An antibody Fv against the cyanophage Pam3 baseplate plug protein gp18

An arginine on a surface loop, followed by a phenylalanine and a glutamate, is the most distinctive residue of this site on the cyanophage baseplate Pam3 plug gp18 domain-containing protein. All structures and binding outcomes here are computed, and none is measured.

The target sequence, possibly one domain of the protein: MSRYSVAVQALPAQTFTARLGKNTVTVELQWMARFEVFRVNILTALDSPLTMGRFLLPNIDLLAGLYPPPSISYGSLVLEGDPATPDNLGIDNVLVWSDE

The starting Fv: VH: EVQLVESGGGLVQPGRSLRLSCTASGFTFSKNIMDWVRQAPGKGLEWVAEIHRSPYSSHTEYAESVKGRFTISRDDSKSIVYLQMNSLRTEDTALYYCTRLQFVITPDGIYEWFDVWGKGTTVTVSS VL: DIQMTQSPSSVSASVGDRVTITCRASQSISNHLNWYQQKPGKAPKLLIYKASTLHSGVPSRFSGSGSGTDFTLTISSLQPEDFASYFCQQGNSLPPTFGGGTKVEME

Predicted complex (target, then binder):
Amino acid sequence: MSRYSVAVQALPAQTFTARLGKNTVTVELQWMARFEVFRVNILTALDSPLTMGRFLLPNIDLLAGLYPPPSISYGSLVLEGDPATPDNLGIDNVLVWSDE
Amino acid sequence: EVQLVESGGGLVQPGRSLRLSCTASGFTFSKNIMDWVRQAPGKGLEWVAEIHRSPYSSHTEYAESVKGRFTISRDDSKSIVYLQMNSLRTEDTALYYCTRLQFVITPDGIYEWFDVWGKGTTVTVSS
Amino acid sequence: DIQMTQSPSSVSASVGDRVTITCRASQSISNHLNWYQQKPGKAPKLLIYKASTLHSGVPSRFSGSGSGTDFTLTISSLQPEDFASYFCQQGNSLPPTFGGGTKVEME
């Protein structure tokens, strides 16, 4: 079992690469002020959509329900702690990857 | 009981101004997105404007037909949402409803609807 | 803007009848479709959201179906209190837009 935090900054928008076990992905976060939630897009290393338009909610696996090829496991990606805002992201909460 | 009560409607000439008020009760007003929707006589409903909730209450959205002429604002201490209507035109003639936007955020989407409506206030723009 | 087209514009029916109202969007709105009931002199009242989910307190004789561009509101057995106008509304994109309405009248 592996588990580590994925670094994020307290910003209303950001794009970064992250390693999810053996896989490298691009993560895009965008604050949606109207609904007070971050929208999340995750792209594969080949810039193909892995998941698009999910929401960064506490204790919800952003990778749930994906149908990857049998040889690929992306694990789980979960926000732990307080609900995320542009002022507290990565401060009052932590984005956590695990291979459970 | 959740209630919305509009006021400030009336008969005005084209080019004049009116300010509508909507007084809210029975819910935590500052935590709710508020909208105006209008219904011209014998016509369907047309969305007009929206104001976001605290702390983003300075964020507003407008229908193209009213943009630049109408201003939505709110006073959370009084639980009132306003619609300042300038440069009124005959096509602005309608019953104006104050509404509360409700929404739910799910893994598969954000779903929204107007769950509480006032009785409306009538604006008639006629020369 | 997404145009919402309702049909029929009116229907005459009797208590106990099955009533079906359709709504078509000018482009896909997935399942972001709401239905409202409006009685004369009253504000609209939510019946259905998410195309098919009944709002709290709405009788089970109301049902909604559809996805994409074509949606249906069904009243399985019309009751006296159901004589009203019905409106669809898309919540997929700003601006939210409404259908022209369907008036359900006593035959």

Numbering runs sequentially along each chain, not by an antibody scheme. Binder residues are marked heavy or light, and all others belong to the target.

At the start, that arginine, R34, forms salt bridges with heavy E50 and heavy E112 and rests against heavy I33 and heavy H52. Heavy R53 pairs with E36, while heavy Y56 hydrogen-bonds to W31 and lies against A33 and E36. In CDR-H3, heavy F103, heavy I105 and heavy I110 together cover a hydrophobic patch of M32, F35, V37, F55 and L57. Each variant is made from the best design so far, the incumbent, and compared with it.

1. What does heavy H52E, in CDR-H2, do? The variant is predicted to bind far more weakly and is dropped. The histidine lies against target R34, and a glutamate could in principle pair with that arginine. No reliable bound structure emerges, however, so the loss cannot be traced to particular contacts.

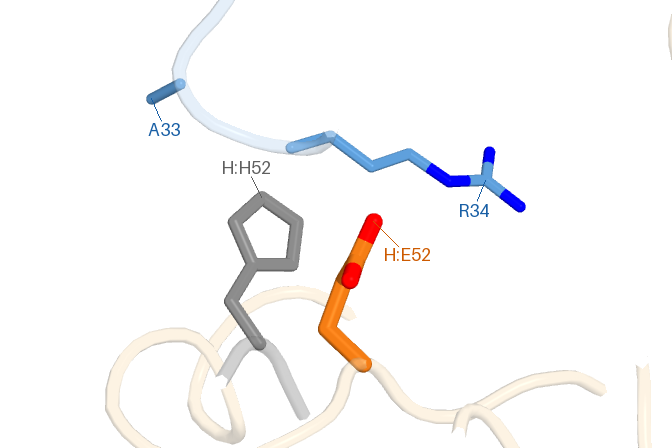
Heavy H52E is shown with the old side chain in gray, the new one in orange, and target A33 and R34 in blue. In every panel, a dashed line is a polar contact in that particular model; only those that persist from model to model count as bonds in the text.

2. How does heavy H52Q fare at the same position? Predicted affinity is lower, so histidine stays. Glutamine still lies against R34 and adds hydrogen bonds to the backbone of A33 and R34. But heavy I33 loses contact with R34, and heavy Y56 loses its hold on A33 and its hydrogen bond to W31. The new bonds may not repay that disturbance.

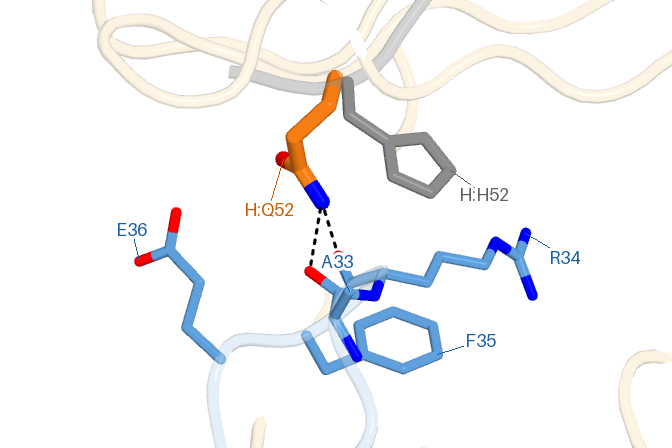
Heavy H52Q is shown with target A33, R34, F35 and E36.

3. Does heavy L101I, in CDR-H3, make a difference? Predicted affinity is about the same, and the incumbent stands. Leucine and isoleucine both only graze R34, so exchanging these hydrophobic isomers alters little at the interface. Heavy E112 gains contact with F35, to no evident benefit.

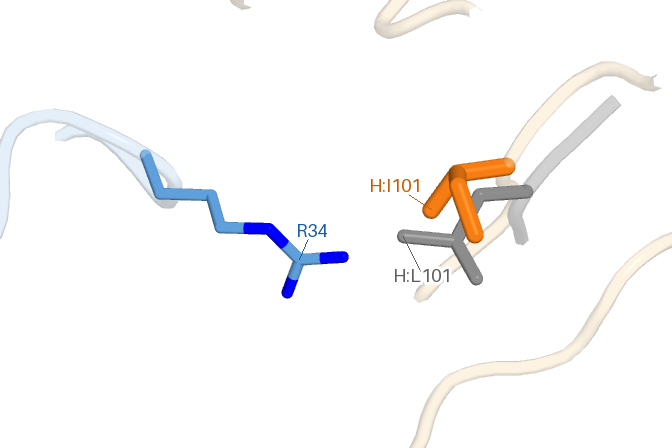
Heavy L101I is shown with target R34.

4. What about a polar side chain there, heavy L101Q? This variant is predicted to bind worse and is set aside. Glutamine turns a glancing contact with R34 into a hydrogen bond, and heavy E112 again meets F35. Those gains do not explain the decline. Perhaps partly burying an amide costs more than its bond returns.

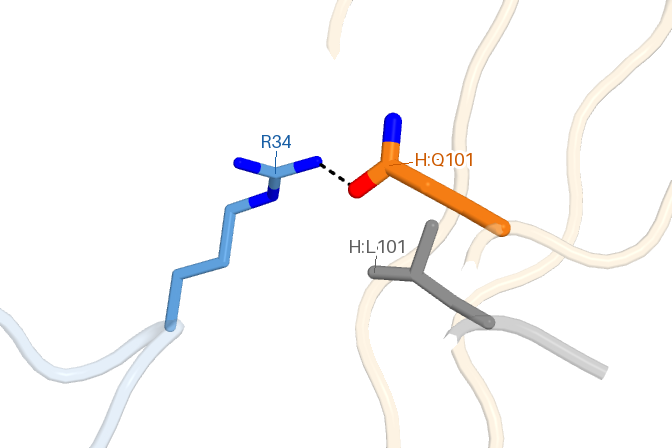
Heavy L101Q appears beside target R34.

5. What follows from light L94I, in CDR-L3? It is predicted to bind about as well as the incumbent, which stays. Leucine only brushes R34, whereas isoleucine sits more fully against it. Closer hydrophobic contact here seems to offer little by itself.

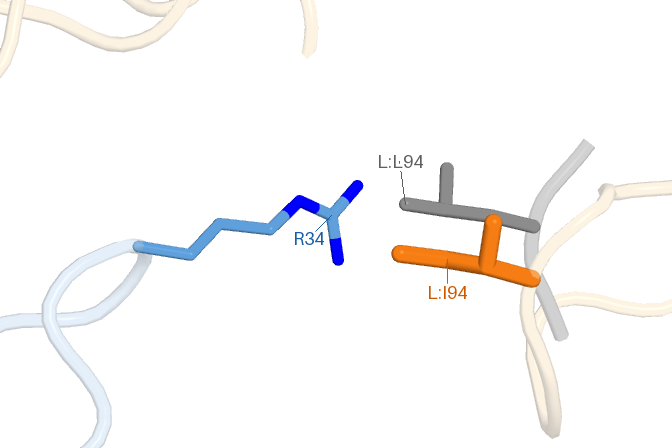
Light L94I is shown with target R34.

6. How does heavy D108T, in CDR-H3, compare? The variant is predicted to bind far more tightly and becomes the incumbent. Aspartate has no lasting contact with the target, while threonine lightly touches G53, R54 and F55. Such faint contacts hardly account for so large a gain. One possibility is that a neutral side chain sheds water more easily than a carboxylate, letting the loop settle against this strand.

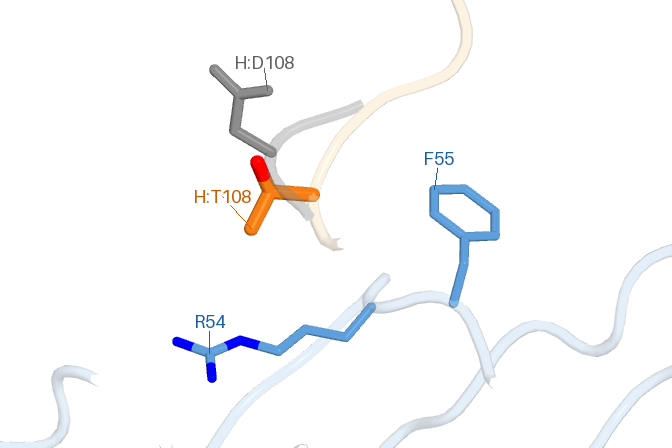
Heavy D108T is shown with target R54 and F55.

7. What happens when heavy E112D shortens an acidic side chain in CDR-H3? Predicted affinity is essentially unchanged, and glutamate is retained. Aspartate preserves the salt bridge with R34 and also contacts F35. Either length apparently brings the negative charge within reach of the arginine.

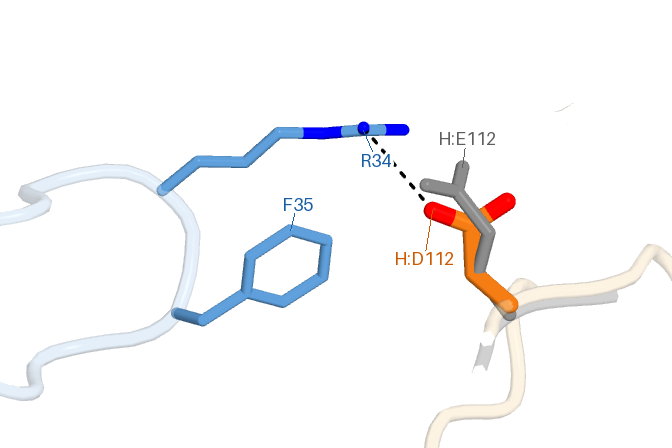
Heavy E112D appears with target R34 and F35.

8. What does light L94R bring to CDR-L3? Predicted affinity is higher, and the replacement joins heavy D108T in the incumbent. Where leucine skims R34, the new arginine lies against it, placing like charges close together, and heavy Y56 gains contact with E36. Arginines can stack their flat guanidinium groups, and the binder's glutamates around R34 may offset the repulsion, though this is an inference.

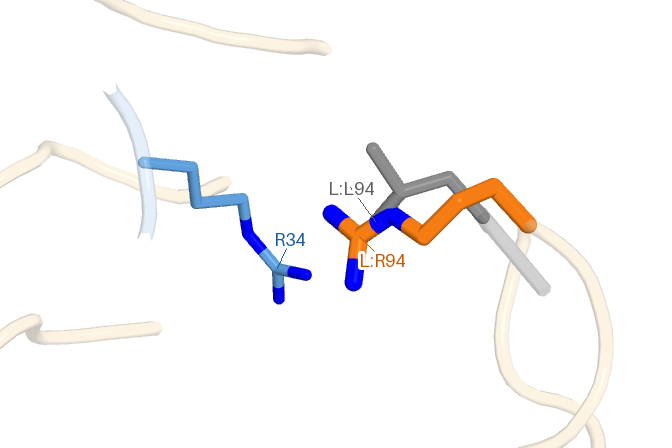
Light L94R is shown beside target R34.

9. What is the effect of heavy E50G, in CDR-H2? The variant is predicted to bind far worse and is discarded. Glycine removes the side chain that forms a salt bridge with R34, and the complex can no longer be placed with confidence. The lost charge pair is a likely cause, although glycine may also loosen the local structure.

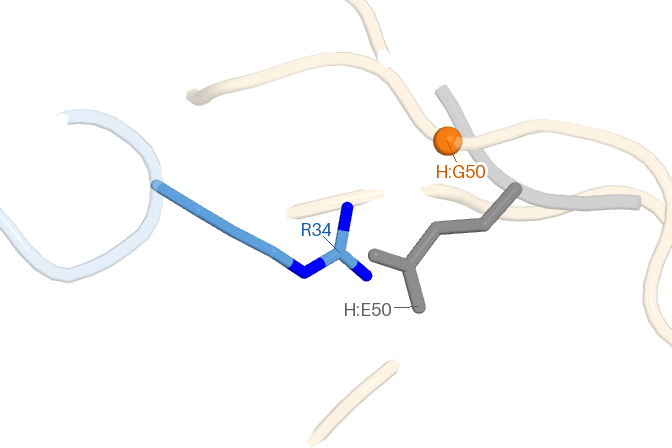
Heavy E50G is shown with target R34.

10. How does heavy I110L, in CDR-H3, turn out? It is predicted to bind more weakly, so isoleucine remains. Both isomers nestle against F35 and F55, so the contacts leave the difference unexplained. Isoleucine's branch near the backbone may fit these rings more closely or hold the loop steadier.

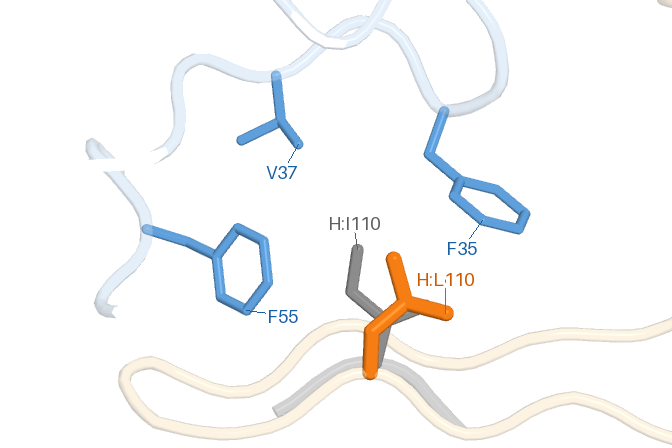
Heavy I110L is shown with target F35, V37 and F55.

11. What if heavy T108D restores the starting residue in CDR-H3? Predicted affinity is much lower, and threonine is kept. In the incumbent, threonine rests against R54, and aspartate replaces that contact with a salt bridge. Threonine thus prevails in both backgrounds, even when the acid finds a partner. The charge pair may not cover the cost of stripping water from the carboxylate.

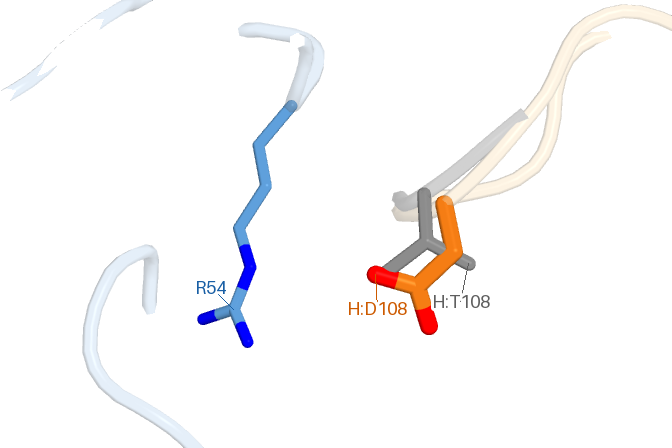
Heavy T108D appears beside target R54.

12. Does heavy S54G, in CDR-H2, change anything? The variant is predicted to bind about equally well and is not adopted. Serine has only a marginal contact with E36, and glycine has no consistent contact at all. This side chain appears to contribute little.

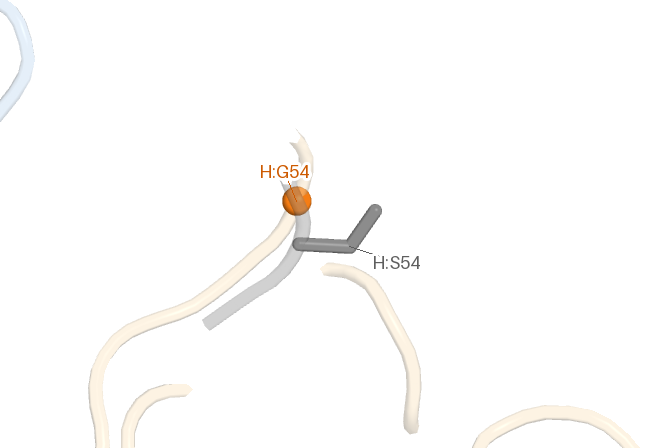
Heavy S54G is shown, with no target residue close enough to be drawn.

13. What comes of heavy I33D, in CDR-H1? It is predicted to bind much more weakly, and the incumbent holds. Aspartate trades isoleucine's nonpolar contact with R34 for a salt bridge. Heavy R53 gains a hydrogen bond to the R34 backbone, and heavy Y56 bonds to E36 in place of W31. Since R34 already has acidic partners, a hydrophobic wall may serve it better than another charge.

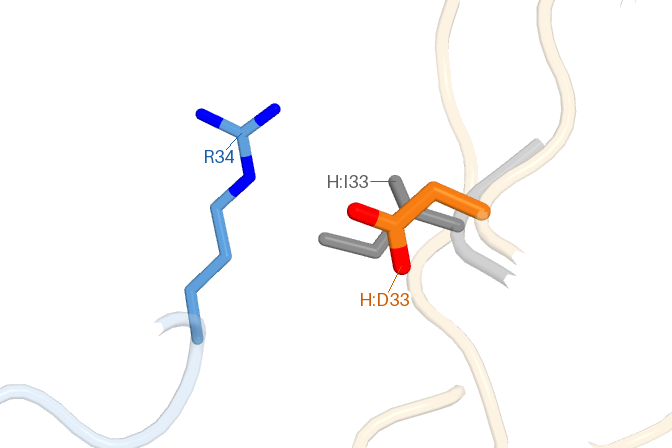
Heavy I33D is shown with target R34.

14. How does the design respond to heavy P55Y, in CDR-H2? Predicted affinity is lower, so proline stays. Neither residue does more than brush E36, but the neighbours shift. Heavy Y56 reaches P86 while giving up its contact with A33 and its hydrogen bond to W31, and heavy R53 bonds to the R34 backbone. Proline probably matters by shaping the loop.

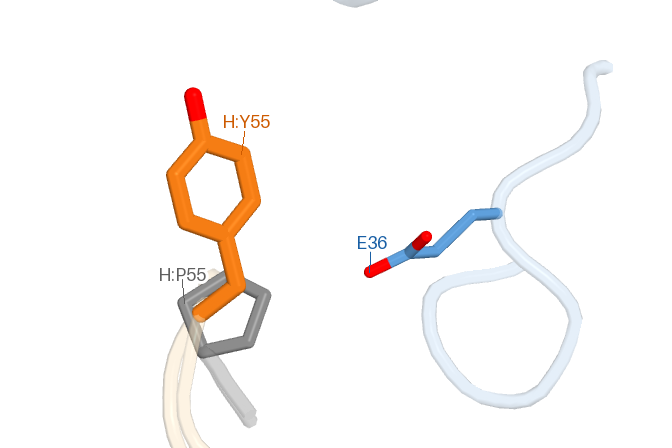
Heavy P55Y appears with target E36.

15. What does an aromatic ring do in CDR-H2 with heavy R53F? This variant is predicted to bind far worse and is dropped. Phenylalanine touches E36 but cannot reproduce arginine's salt bridge with it. Heavy Y56 also loses its contact with E36 and its hydrogen bond to W31. The target's carboxylate seems to need a positive partner, which may also help position the tyrosine.

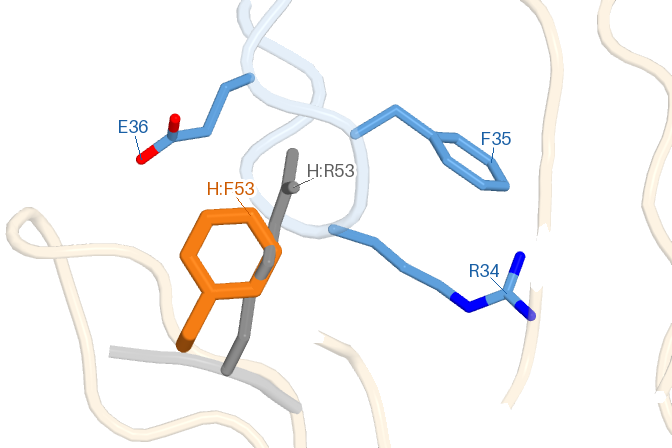
Heavy R53F is shown with target R34, F35 and E36.

16. Where does heavy H52N, a small amide in CDR-H2, leave the design? It is predicted to bind more weakly, and histidine is retained. Asparagine only grazes A33 and R34, whereas the ring sits against R34. Heavy R53 gains a hydrogen bond to the R34 backbone, which apparently does not make up for the looser fit.

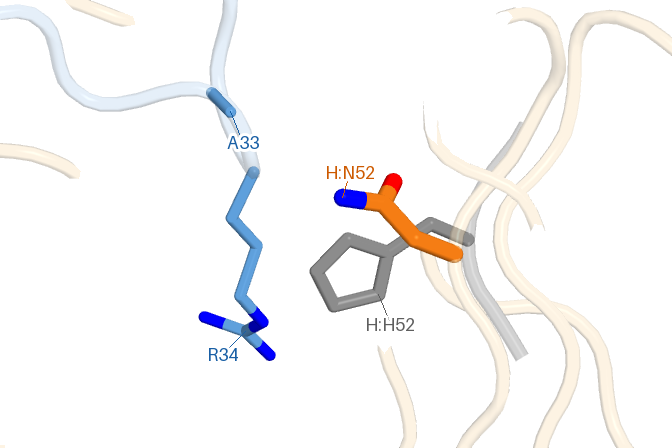
Heavy H52N is shown with target A33 and R34.

17. What about light R94M, in CDR-L3? Predicted affinity is lower, and arginine stays. Methionine removes the like charge beside R34 but makes only faint contact with it. Taken with leucine and isoleucine at this position, the result suggests that the guanidinium group offers something these hydrophobic side chains lack.

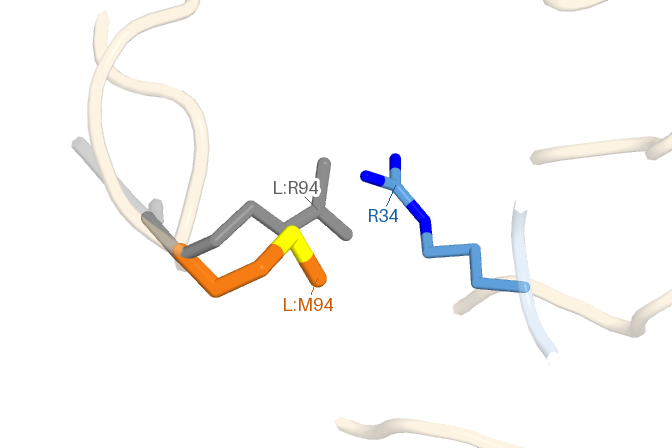
Light R94M appears beside target R34.

18. How does heavy H52D, in CDR-H2, fare? The variant is predicted to bind far more weakly, leaving the incumbent in place. Unlike histidine, aspartate scarcely reaches R34, and it forms no salt bridge. Heavy R53 bonds to the R34 backbone and heavy E112 meets F35, but heavy Y56 loses its hydrogen bond to W31. Both acids cost more here than the amides, perhaps because they crowd negative charge near heavy E50.

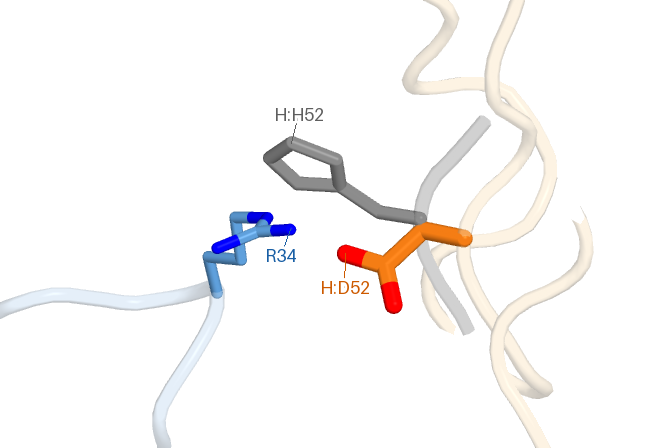
Heavy H52D is shown with target R34.

The best design carries heavy D108T/light L94R and is predicted to bind far more tightly than the start, with a confidently modelled interface.

Its sequence: VH: EVQLVESGGGLVQPGRSLRLSCTASGFTFSKNIMDWVRQAPGKGLEWVAEIHRSPYSSHTEYAESVKGRFTISRDDSKSIVYLQMNSLRTEDTALYYCTRLQFVITPTGIYEWFDVWGKGTTVTVSS VL: DIQMTQSPSSVSASVGDRVTITCRASQSISNHLNWYQQKPGKAPKLLIYKASTLHSGVPSRFSGSGSGTDFTLTISSLQPEDFASYFCQQGNSRPPTFGGGTKVEME

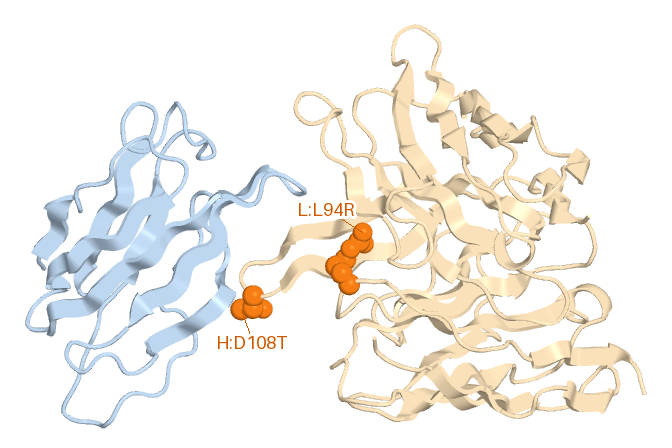
The whole final complex is shown with the target in pale blue, the binder in pale orange, and the side chains of heavy D108T/light L94R as orange spheres.

What does this target want from a binder? Around R34, the predictions favor a mixed pocket. Heavy E50 and an acid of either length at heavy 112 supply negative charge, heavy I33 and the ring of heavy H52 supply close packing, and light R94 lies alongside despite its like charge. Next door, E36 is best served by the positive charge of heavy R53.

Over the hydrophobic patch and the neighbouring strand, the predictions favor isoleucine at heavy 110 against F35 and F55, and neutral threonine at heavy 108 against R54. Heavy F103 covers F35, and heavy I105 meets V37, F55 and L57. Heavy P107 touches L57 and I60 and shares a backbone hydrogen bond with F55, while across the site heavy Y56 bonds to W31. These last four binder residues are never replaced, so their value is inferred from the structure alone.

The predictions disfavor acids at heavy 33, 52 and 108, amides at heavy 52, glutamine at heavy 101, and the tested replacements of heavy E50, heavy R53 and heavy P55. An added salt bridge or hydrogen bond is a poor guide by itself, since several variants gain one and still have lower predicted affinity.